# Fitting an antibody to the acidic and hydrophobic patches of a polymerase beta-like protein

A carboxylate pays dearly for leaving water, while an exposed hydrocarbon gains by it. This site, on a bacterial DNA polymerase beta-like protein region, set the two side by side: isoleucines and phenylalanines on helices and strands, bordered by aspartates, glutamates and lysines. An antibody Fv had to cover the greasy surface without leaving the charges stranded.

Target sequence: MDKNTVITAIIFFEKCLTDKGINISKIILFGSYANGTPDNESDVDLVIVSNDFDGKNIFERATLTKEAEILTIKKYLIPLDIITFSDKEFESQSINGEIIYDKTKKAA

Starting Fv: VH: EVQLVESGGGLVKPGGSLKLSCAASGFKQSIYDVSWVRQTPEKRLELVAHIFPLDNDIYYPDTVKGRFTISRDNAKNTLYLQMSSLKSEDTAMYYCTRFRQSSPIARYWGQGTTLTVSS VL: DIVMTQSHKFMSTSVGDRVSITCKASQDVSAFRAWYQQRPGQSPKLLIYSFGLRRTGVPDRFTGSGSGTDFTFTISSVQAEDLAVYYCQQFGEDPLTFGGGTKLEIK

Predicted starting complex, target first:
């Protein structure tokens, strides 16, 4: 799967999350698709950053994201691998990746 | 490539203790969900410990809660399972796995290490 | 806890046959389930998850269907290397749980 198709799927995923009322701060593509080195075993590795994850364990966070993930996989047939952080948790991380969505950077 | 290699299995008497190790390579295990899943002699599979990214949370089923402790050493990229007060029903092949967060499924499995609890 | 029941512990088939393995959940888990294959002497391997999405590299003769409580794993044309134990798993409710396994024997 080429990177442009992956980016299109991530944009659809973001819309699905937003339509469910989740306030996304950032979505970051990392790993082999971000580096241009995907192989047969490569997932699409995503970091999802949102204050809606604050104070929630990973199972509670999965409840917020799993429908959007399923819809995206069904539409684009891509193998997503999602890591969730609150904004605070993300500040302490060094993730080498490409920012696909950033709430602070609006189109006019 | 992602690899998980378990070690430390053996024969232990009831009431004894044992520590399993899982050496991870090909990924930084501290930011992923990593778990211990066991397979009983009857071939049943069950999750026995799960550690969440950045050690933010840990899950144990009631069958092992208070007896098993999952931990990891990020400098060695290694996961541990400390087991105490062992019972005959803890006899199993123990696998180290990496789970996906939003669809908790075990994509990567180690080869397993065997624990036998017998008098 | 959600109990996953695979009613057949053993199934026997021949190369080229179509075979289906069933799994029932004790309550509705929607499409949140997975299927694993464990060949003799190997660790389990994820094949299919959710509403039938195959892991990359899994042959298309393996399919999964069903939703809610009743799930079916189908091999459209059995090959000799498909000799294995097959497990279902649910992830619709905490804690995640596995079925008891179905051993597929090749005549």
């Amino acid at each position: 799967m080429d990177k442009n198709t992956v980016i299109t799927a991530i944009i659809f995923f973001e819309k699905c999350l937003t339509d469910k009322g989740i306030n996304i701060s950032k979505i970051i593509l990392f790993g082999s698709y971000a580096n241009g080195t995907p192989d047969n075993e490569s997932d699409v590795d995503l970091v999802i950053v949102s204050n809606d994850f604050d104070g929630k364990n990973i199972f509670e966070r999965a409840t917020l994201t799993k429908e959007a993930e399923i819809l995206t996989i069904k539409k684009y047939l891509i193998p997503l691998d999602i890591i969730t952080f609150s904004d605070k948790e993300f500040e302490s991380q060094s993730i080498n990746g490409e920012i696909i969505y950033d709430k602070t950077k609006k189109a006019a | 490539e992602v690899q998980l290699v378990e070690s430390g299995g053996g024969l232990v008497k009831p009431g004894g203790s044992l520590k399993l190790s899982c050496a991870a390579s090909g990924f930084k295990q501290s930011i992923y969900d990593v778990s211990w899943v066991r397979q009983t002699p009857e071939k049943r599979l069950e999750l026995v410990a799960h550690i969440f990214p950045l050690d933010n949370d840990i899950y144990y089923p009631d069958t092992v809660k208070g007896r098993f402790t999952i931990s990891r050493d990020n400098a060695k990229n290694t996961l541990y399972l400390q087991m105490s007060s062992l019972k005959s029903e803890d006899t199993a092949m123990y696998y180290c796995t990496r789970f996906r967060q939003s669809s908790p499924i075990a994509r990567y499995w180690g080869q397993g290490t065997t624990l036998t609890v017998s008098s | 806890d959600i109990v996953m029941t695979q009613s057949h512990k053993f199934m026997s088939t021949s190369v080229g046959d179509r075979v289906s393995i069933t799994c029932k959940a004790s309550q509705d888990v929607s499409a949140f389930r997975a299927w694993y294959q464990q060949r003799p002497g190997q660790s389990p391997k994820l094949l299919i998850y959710s509403f039938g999405l195959r892991r990359t590299g899994v042959p298309d003769r393996f399919t999964g269907s069903g939703s809610g409580t009743d799930f079916t794993f189908t091999i459209s044309s059995v090959q000799a290397e498909d000799l294995a134990v097959y497990y279902c798993q649910q992830f619709g409710e905490d804690p995640l749980t596995f079925g008891g396994g179905t051993k597929l024997e090749i005549k």

All structures and outcomes here reflect how a structure prediction model saw the interface, and none was measured in a lab. Binder residues carry HC for heavy chain or LC for light chain, and unprefixed residues are the target's. Numbering is sequential along each chain. Each trial was built on the current lead and compared with it, beginning with the starting Fv.

## Trial 1: LC D94P

LC D94P was predicted to be harmless. In CDR-L3, proline lay against the target's F59 just as aspartate had, suggesting that this contact did not need a charge. The starting design remained the lead.

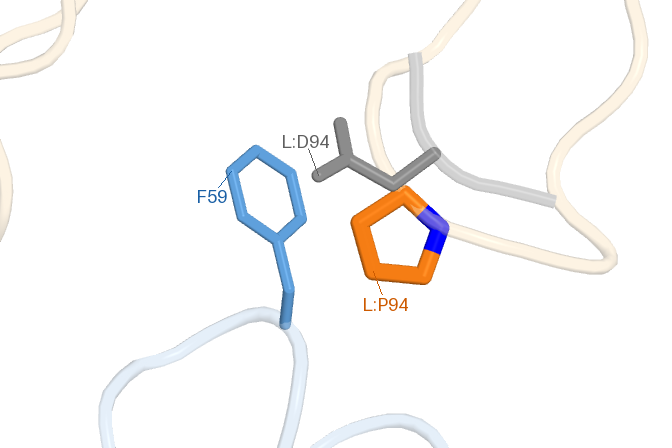
LC D94P beside F59, with the old side chain gray, the new one orange and target residues blue, as in all the close-ups. The close-ups each come from a single predicted structure, whose polar contacts are dashed; the text goes by what most predictions agree on, which may be fewer bonds.

## Trial 2: HC I31F, HC L54M, HC R98H

HC I31F, L54M and R98H together ranked about level with the lead and were dropped. In CDR-H1, phenylalanine reached F30, V47, I83, F85 and I95, where isoleucine had only grazed the surface. HC M54 added contact with E89, but HC H98 lost arginine's salt bridge to D81. Gains and losses may have cancelled.

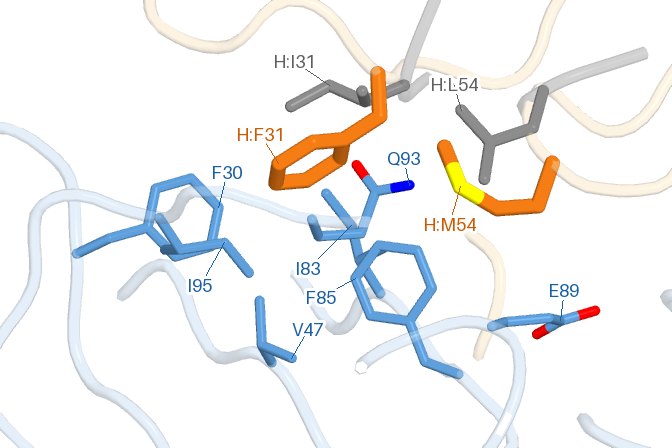
HC I31F and L54M with F30, V47, I83, F85, E89, Q93 and I95.

## Trial 3: HC F52D, HC P104L

The predicted effect of HC F52D with P104L was neutral, so the lead stood. Aspartate in CDR-H2 gave up phenylalanine's hold on I58 and F59, while leucine in CDR-H3 picked up both, along with A62. One loop seemed to take over the other's hydrophobic job.

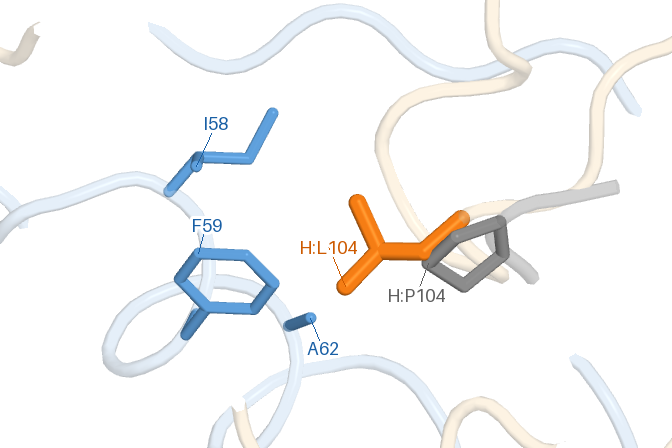
HC P104L with I58, F59 and A62.

## Trial 4: HC D33N, HC S102T, LC D94F

HC D33N, HC S102T and LC D94F were predicted to be helpful, and this design became the current lead. Threonine in CDR-H3 kept serine's contact with I82, added A62 and hydrogen-bonded to E69, although HC R100 lost its salt bridge there. LC F94 offered F59 an aromatic partner, and HC N33 still only brushed I58. Removing carboxylates near hydrophobic residues may have helped, but no mutation was isolated.

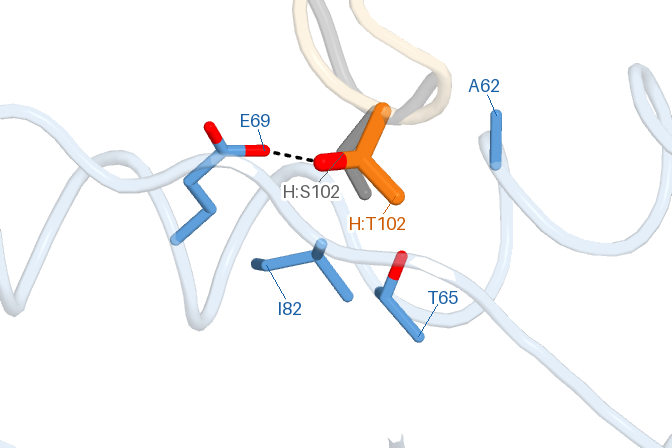
HC S102T with A62, T65, E69 and I82.

## Trial 5: HC Y32R, HC P53G, LC G92A

HC Y32R, HC P53G and LC G92A were predicted to be very harmful and were discarded. Tyrosine had rested on I83, while the proline and glycine had scarcely met the target. The mutant could not be placed with confidence, leaving no new contacts to interpret.

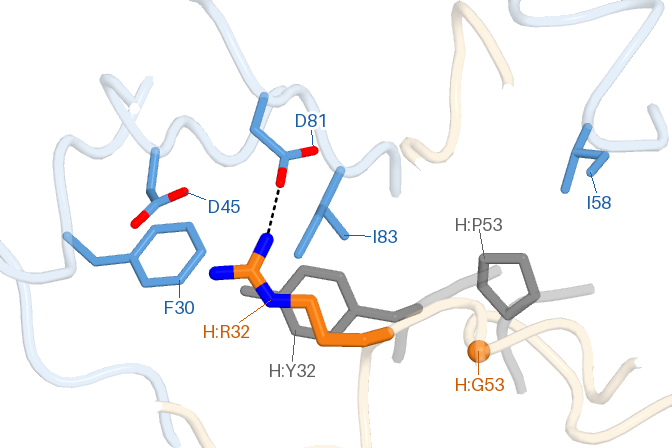
HC Y32R and P53G with F30, D45, I58, D81 and I83.

## Trial 6: HC T102N, LC G92D, LC F94L

HC T102N, LC G92D and LC F94L left the ranking essentially unchanged and were not kept. Asparagine retained A62 and I82 but lost the hydrogen bond to E69. LC D92 formed a salt bridge with K66, perhaps compensating, and leucine still covered F59.

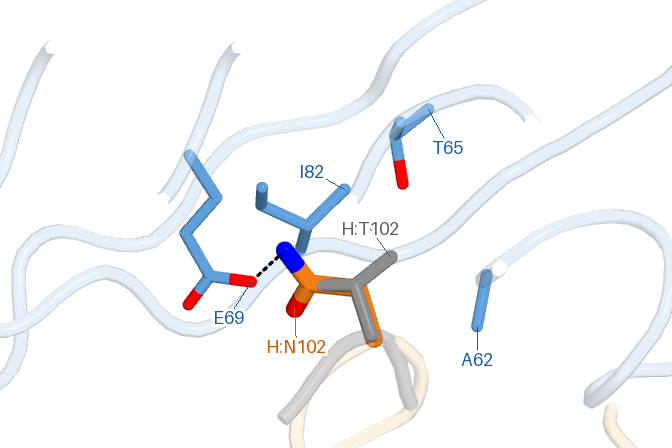
HC T102N with A62, T65, E69 and I82.

## Trial 7: HC L54G, HC N56G, HC Q101N

HC L54G, N56G and Q101N were expected to hurt, and the lead stayed. The glycines removed leucine's packing on F85 and E89 and asparagine's glancing contact with E89, possibly loosening CDR-H2 too. HC N101 traded I58 and hydrogen bonds to T84 for I83 and a backbone-mediated bond to D81. The trial could not separate these effects.

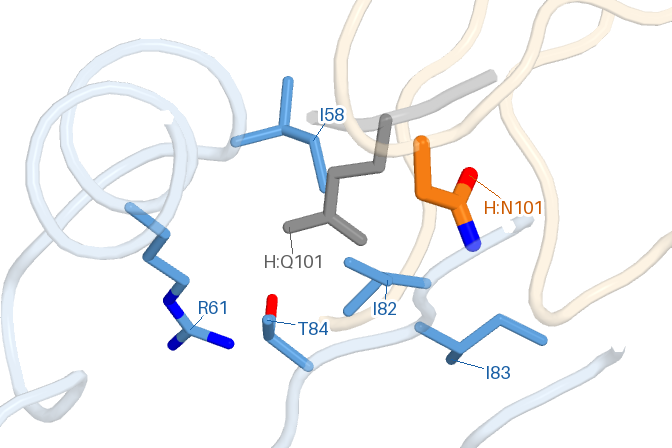
HC Q101N with I58, R61, I82, I83 and T84.

## Trial 8: HC F52E, LC F32W, LC F51A

HC F52E, LC F32W and LC F51A ranked better and were carried forward together. Glutamate kept contact with I58, added N57 and hydrogen-bonded to the I58 backbone, which neither phenylalanine nor the shorter aspartate had done. LC W32 held K66 but released I70, and LC A51 largely withdrew from I70 and K74, so covering that stretch of helix appeared dispensable. HC R100 also regained E69.

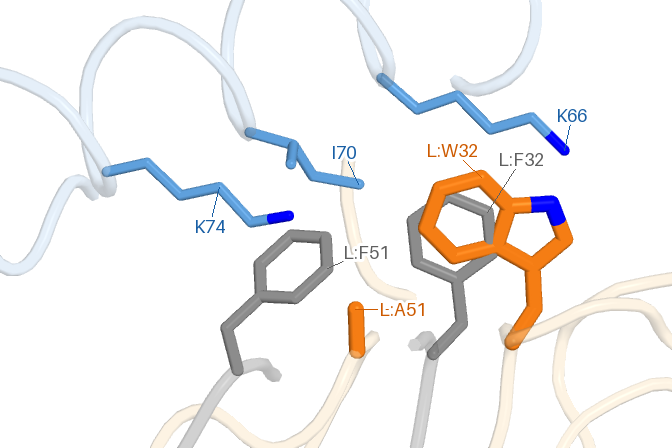
LC F32W and F51A with K66, I70 and K74.

## Trial 9: HC I31N, HC Y32F

HC I31N with Y32F was predicted to destabilize the complex strongly and was rejected. Asparagine touched I95 but abandoned I83 and F85, a hydrophobic surface poorly suited to a small amide. Phenylalanine kept I83 and added F30, though it lacked tyrosine's hydroxyl. Either change could have been costly.

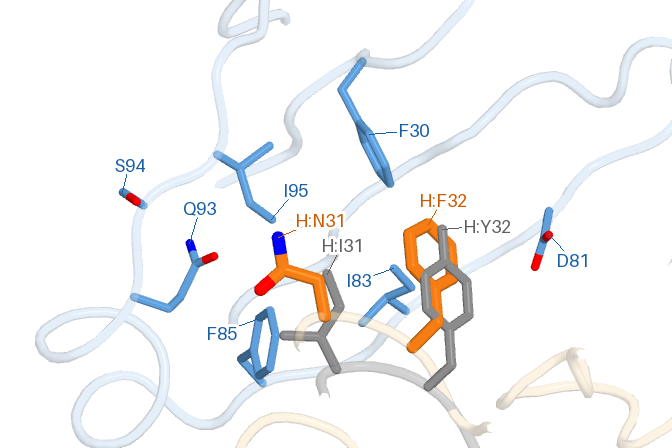
HC I31N and Y32F with F30, D81, I83, F85, Q93, S94 and I95.

## Trial 10: HC N56Y, HC Q101L, LC F94I

HC N56Y, HC Q101L and LC F94I ranked far worse, leaving the lead in place. Tyrosine lost asparagine's hydrogen bond to E89. Leucine packed against I82 and I83 but could not replace glutamine's bond to T84, while isoleucine stayed on F59. The lost polar pairings offered a plausible explanation.

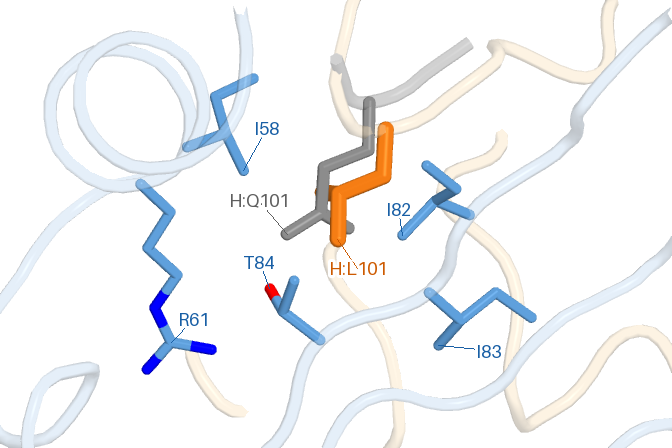
HC Q101L with I58, R61, I82, I83 and T84.

## Trial 11: HC E52Y, HC S103R, LC A51Q

The predicted effect of HC E52Y, HC S103R and LC A51Q was strongly negative, and none was kept. Tyrosine touched I58 but lost N57 and the backbone hydrogen bond. HC R103 made a salt bridge to E69 as HC R100 lost its own, so the new pairing may have been only an exchange. LC Q51 merely skimmed I70 and K74.

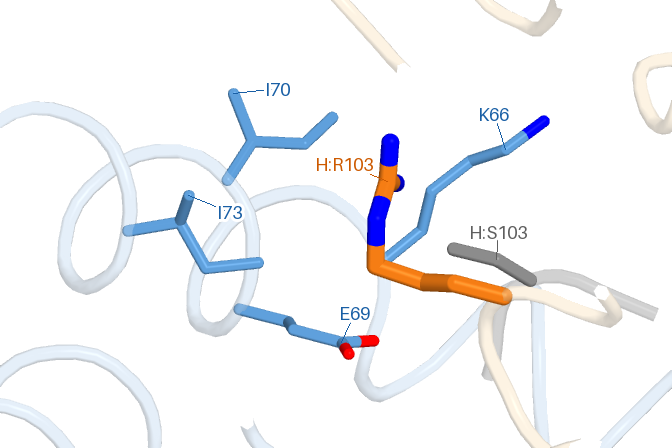
HC S103R with K66, E69, I70 and I73.

## Trial 12: HC Y32R, HC R100F

HC Y32R with R100F was expected to hurt badly and was set aside. HC R32 lay on I83 and F85, putting a charge against hydrocarbon. In CDR-H3, phenylalanine gave up the E69 salt bridge and the hydrogen bond to the L80 backbone, and met D81 with no polar group to offer. The whole binder also shifted, further clouding the cause.

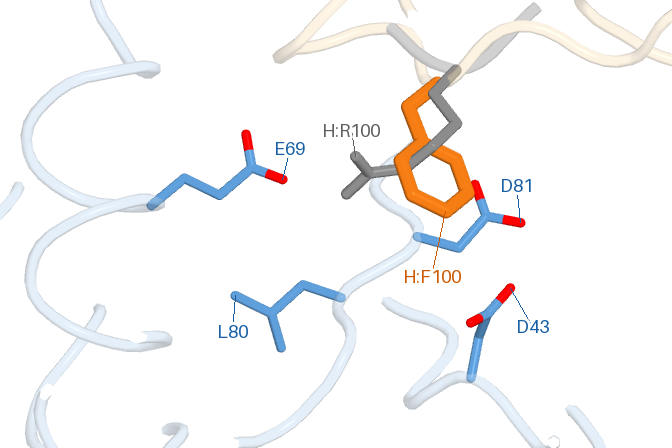
HC R100F with D43, E69, L80 and D81.

## Trial 13: HC R100Y

HC R100Y alone was predicted to stabilize the complex and became the current lead. Tyrosine also left E69 and L80, but it packed against D43 and D81 and hydrogen-bonded to D43. A ring bearing a hydroxyl can cover acidic residues while replacing some of their bonds to water, which probably explained the gain.

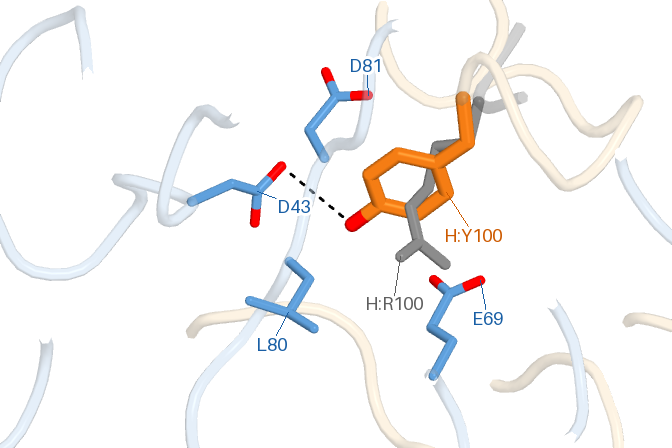
HC R100Y with D43, E69, L80 and D81.

## Trial 14: HC I31Y

HC I31Y was predicted to be harmless but brought no clear gain, so it was not adopted. Tyrosine kept I83 and F85, extended to Q93 and I95, and hydrogen-bonded to Q93. HC K28 lost its own bond to Q93, perhaps offsetting the benefit.

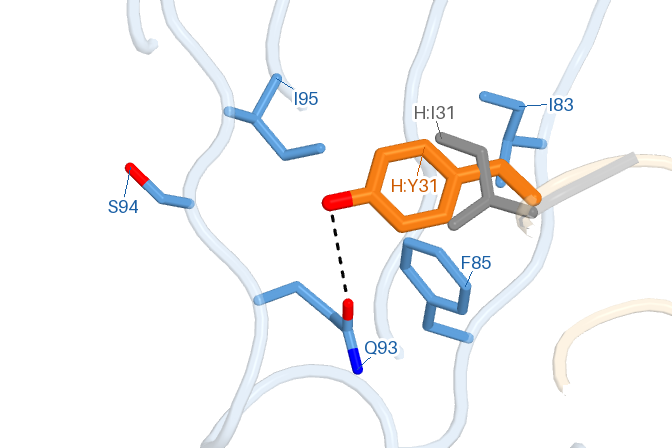
HC I31Y with I83, F85, Q93, S94 and I95.

## Trial 15: HC I31Y, HC Q101N

HC I31Y paired with Q101N was expected to help, and both entered the current lead. Tyrosine made the same contacts as before. Asparagine replaced glutamine's packing on I82 and I83 with a hydrogen bond to the I82 backbone, suggesting that the shorter amide suited this strand. Comparison with trial 14 credited Q101N, at least alongside HC Y31; in trial 7 it had come with the glycines and bonded differently.

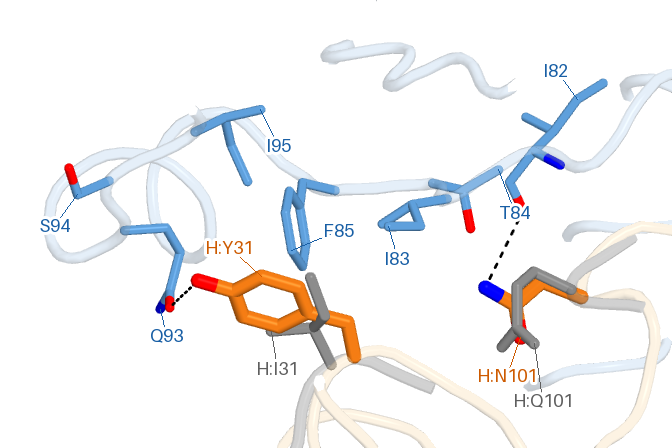
HC I31Y and Q101N with I82, I83, T84, F85, Q93, S94 and I95.

## Trial 16: HC Y100R, LC G52D, LC L96Y

HC Y100R, LC G52D and LC L96Y ranked much worse and were discarded. Arginine returned to E69 and the L80 backbone, giving up tyrosine's contacts with D43 and D81, and HC Y31 slipped off I83. LC position 52 stayed clear of the target, and LC Y96 lay on F59 as leucine had, so the visible changes pointed mainly to the heavy chain.

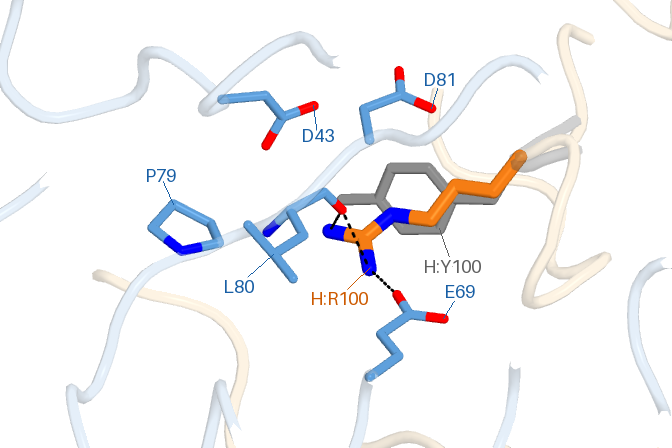
HC Y100R with D43, E69, P79, L80 and D81.

## Trial 17: HC Y32K, HC Y108R, LC F94N

HC Y32K, HC Y108R and LC F94N were predicted to be strongly harmful, and the lead held. Lysine left I83 for salt bridges with D45 and D81, while neighboring HC Y31 lost F85 and Q93. HC position 108 remained peripheral, and LC N94 kept F59 but lost I58. The new charge pairs apparently could not repay the lost packing.

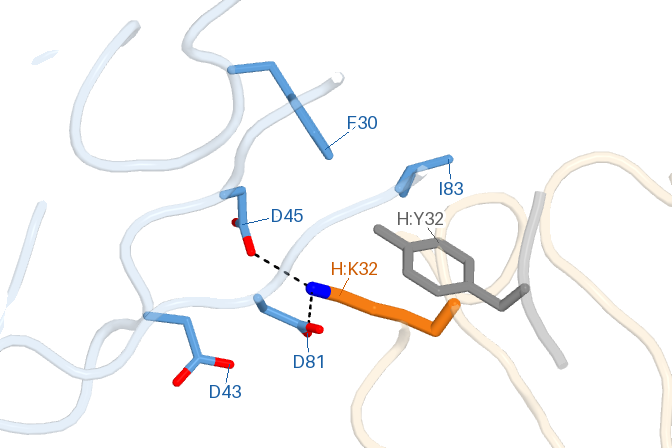
HC Y32K with F30, D43, D45, D81 and I83.

## Trial 18: HC Y100R

HC Y100R by itself had a large negative predicted effect, so tyrosine stayed. Arginine again chose E69 and L80 over D43 and D81. HC Y31 lost I83 and HC N101 lost its bond to I82, suggesting that tyrosine helped position its neighbors. This reversal alone was enough to account for a drop like that in trial 16.

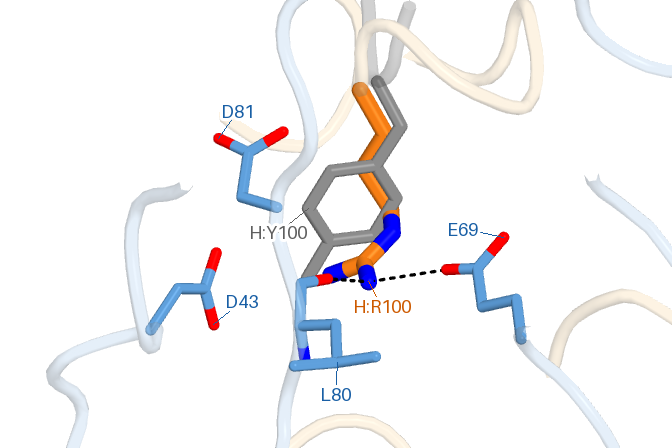
HC Y100R with D43, E69, L80 and D81.

## What this target wants from a binder

The best design came from trial 15. It ranked far better than the start, with a confidently predicted interface, and carried HC I31Y, D33N, F52E, R100Y, Q101N and S102T with LC F32W, F51A and D94F.

Final Fv: VH: EVQLVESGGGLVKPGGSLKLSCAASGFKQSYYNVSWVRQTPEKRLELVAHIEPLDNDIYYPDTVKGRFTISRDNAKNTLYLQMSSLKSEDTAMYYCTRFYNTSPIARYWGQGTTLTVSS VL: DIVMTQSHKFMSTSVGDRVSITCKASQDVSAWRAWYQQRPGQSPKLLIYSAGLRRTGVPDRFTGSGSGTDFTFTISSVQAEDLAVYYCQQFGEFPLTFGGGTKLEIK

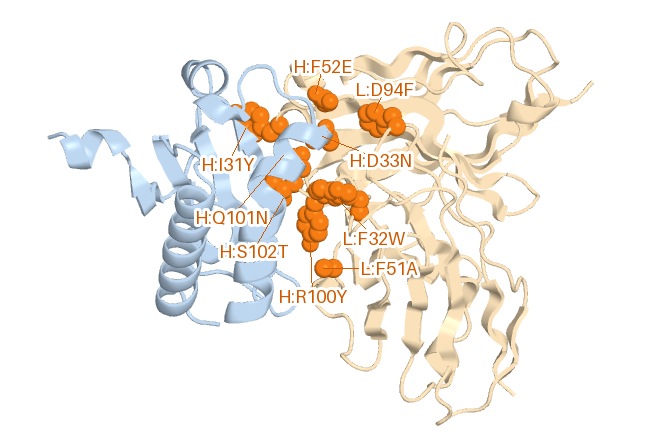
The final complex, with the target pale blue, the binder pale orange and side chains that differ from the start as orange spheres.

The predictions most clearly favored tyrosine at HC 100, covering D43 and D81 and hydrogen-bonding to D43. Beside it they favored a short amide at HC 101 for the I82 backbone, in company with HC Y31 across I83, F85, Q93 and I95. HC R98 and R107 supplied salt bridges to D81 and D43.

With less certainty, because these positions changed only in groups, the predictions favored HC E52 at the I58 backbone, HC T102 between I82 and E69, HC L54 on F85, HC N56 bonded to E89 and LC W32 against K66. I58 and F59 took nonpolar cover from HC P104 and LC F94, with leucine also tolerated at LC 94.

The predictions argued against returning arginine to HC 100, and every design that replaced HC Y32 on I83 ranked far worse, though always with other mutations present. Stripping CDR-H2 to glycines or putting leucine at HC 101 also accompanied poorer rankings. Despite the site's acidity, the predictions favored packing combined with well-placed hydrogen bonds over adding positive charge.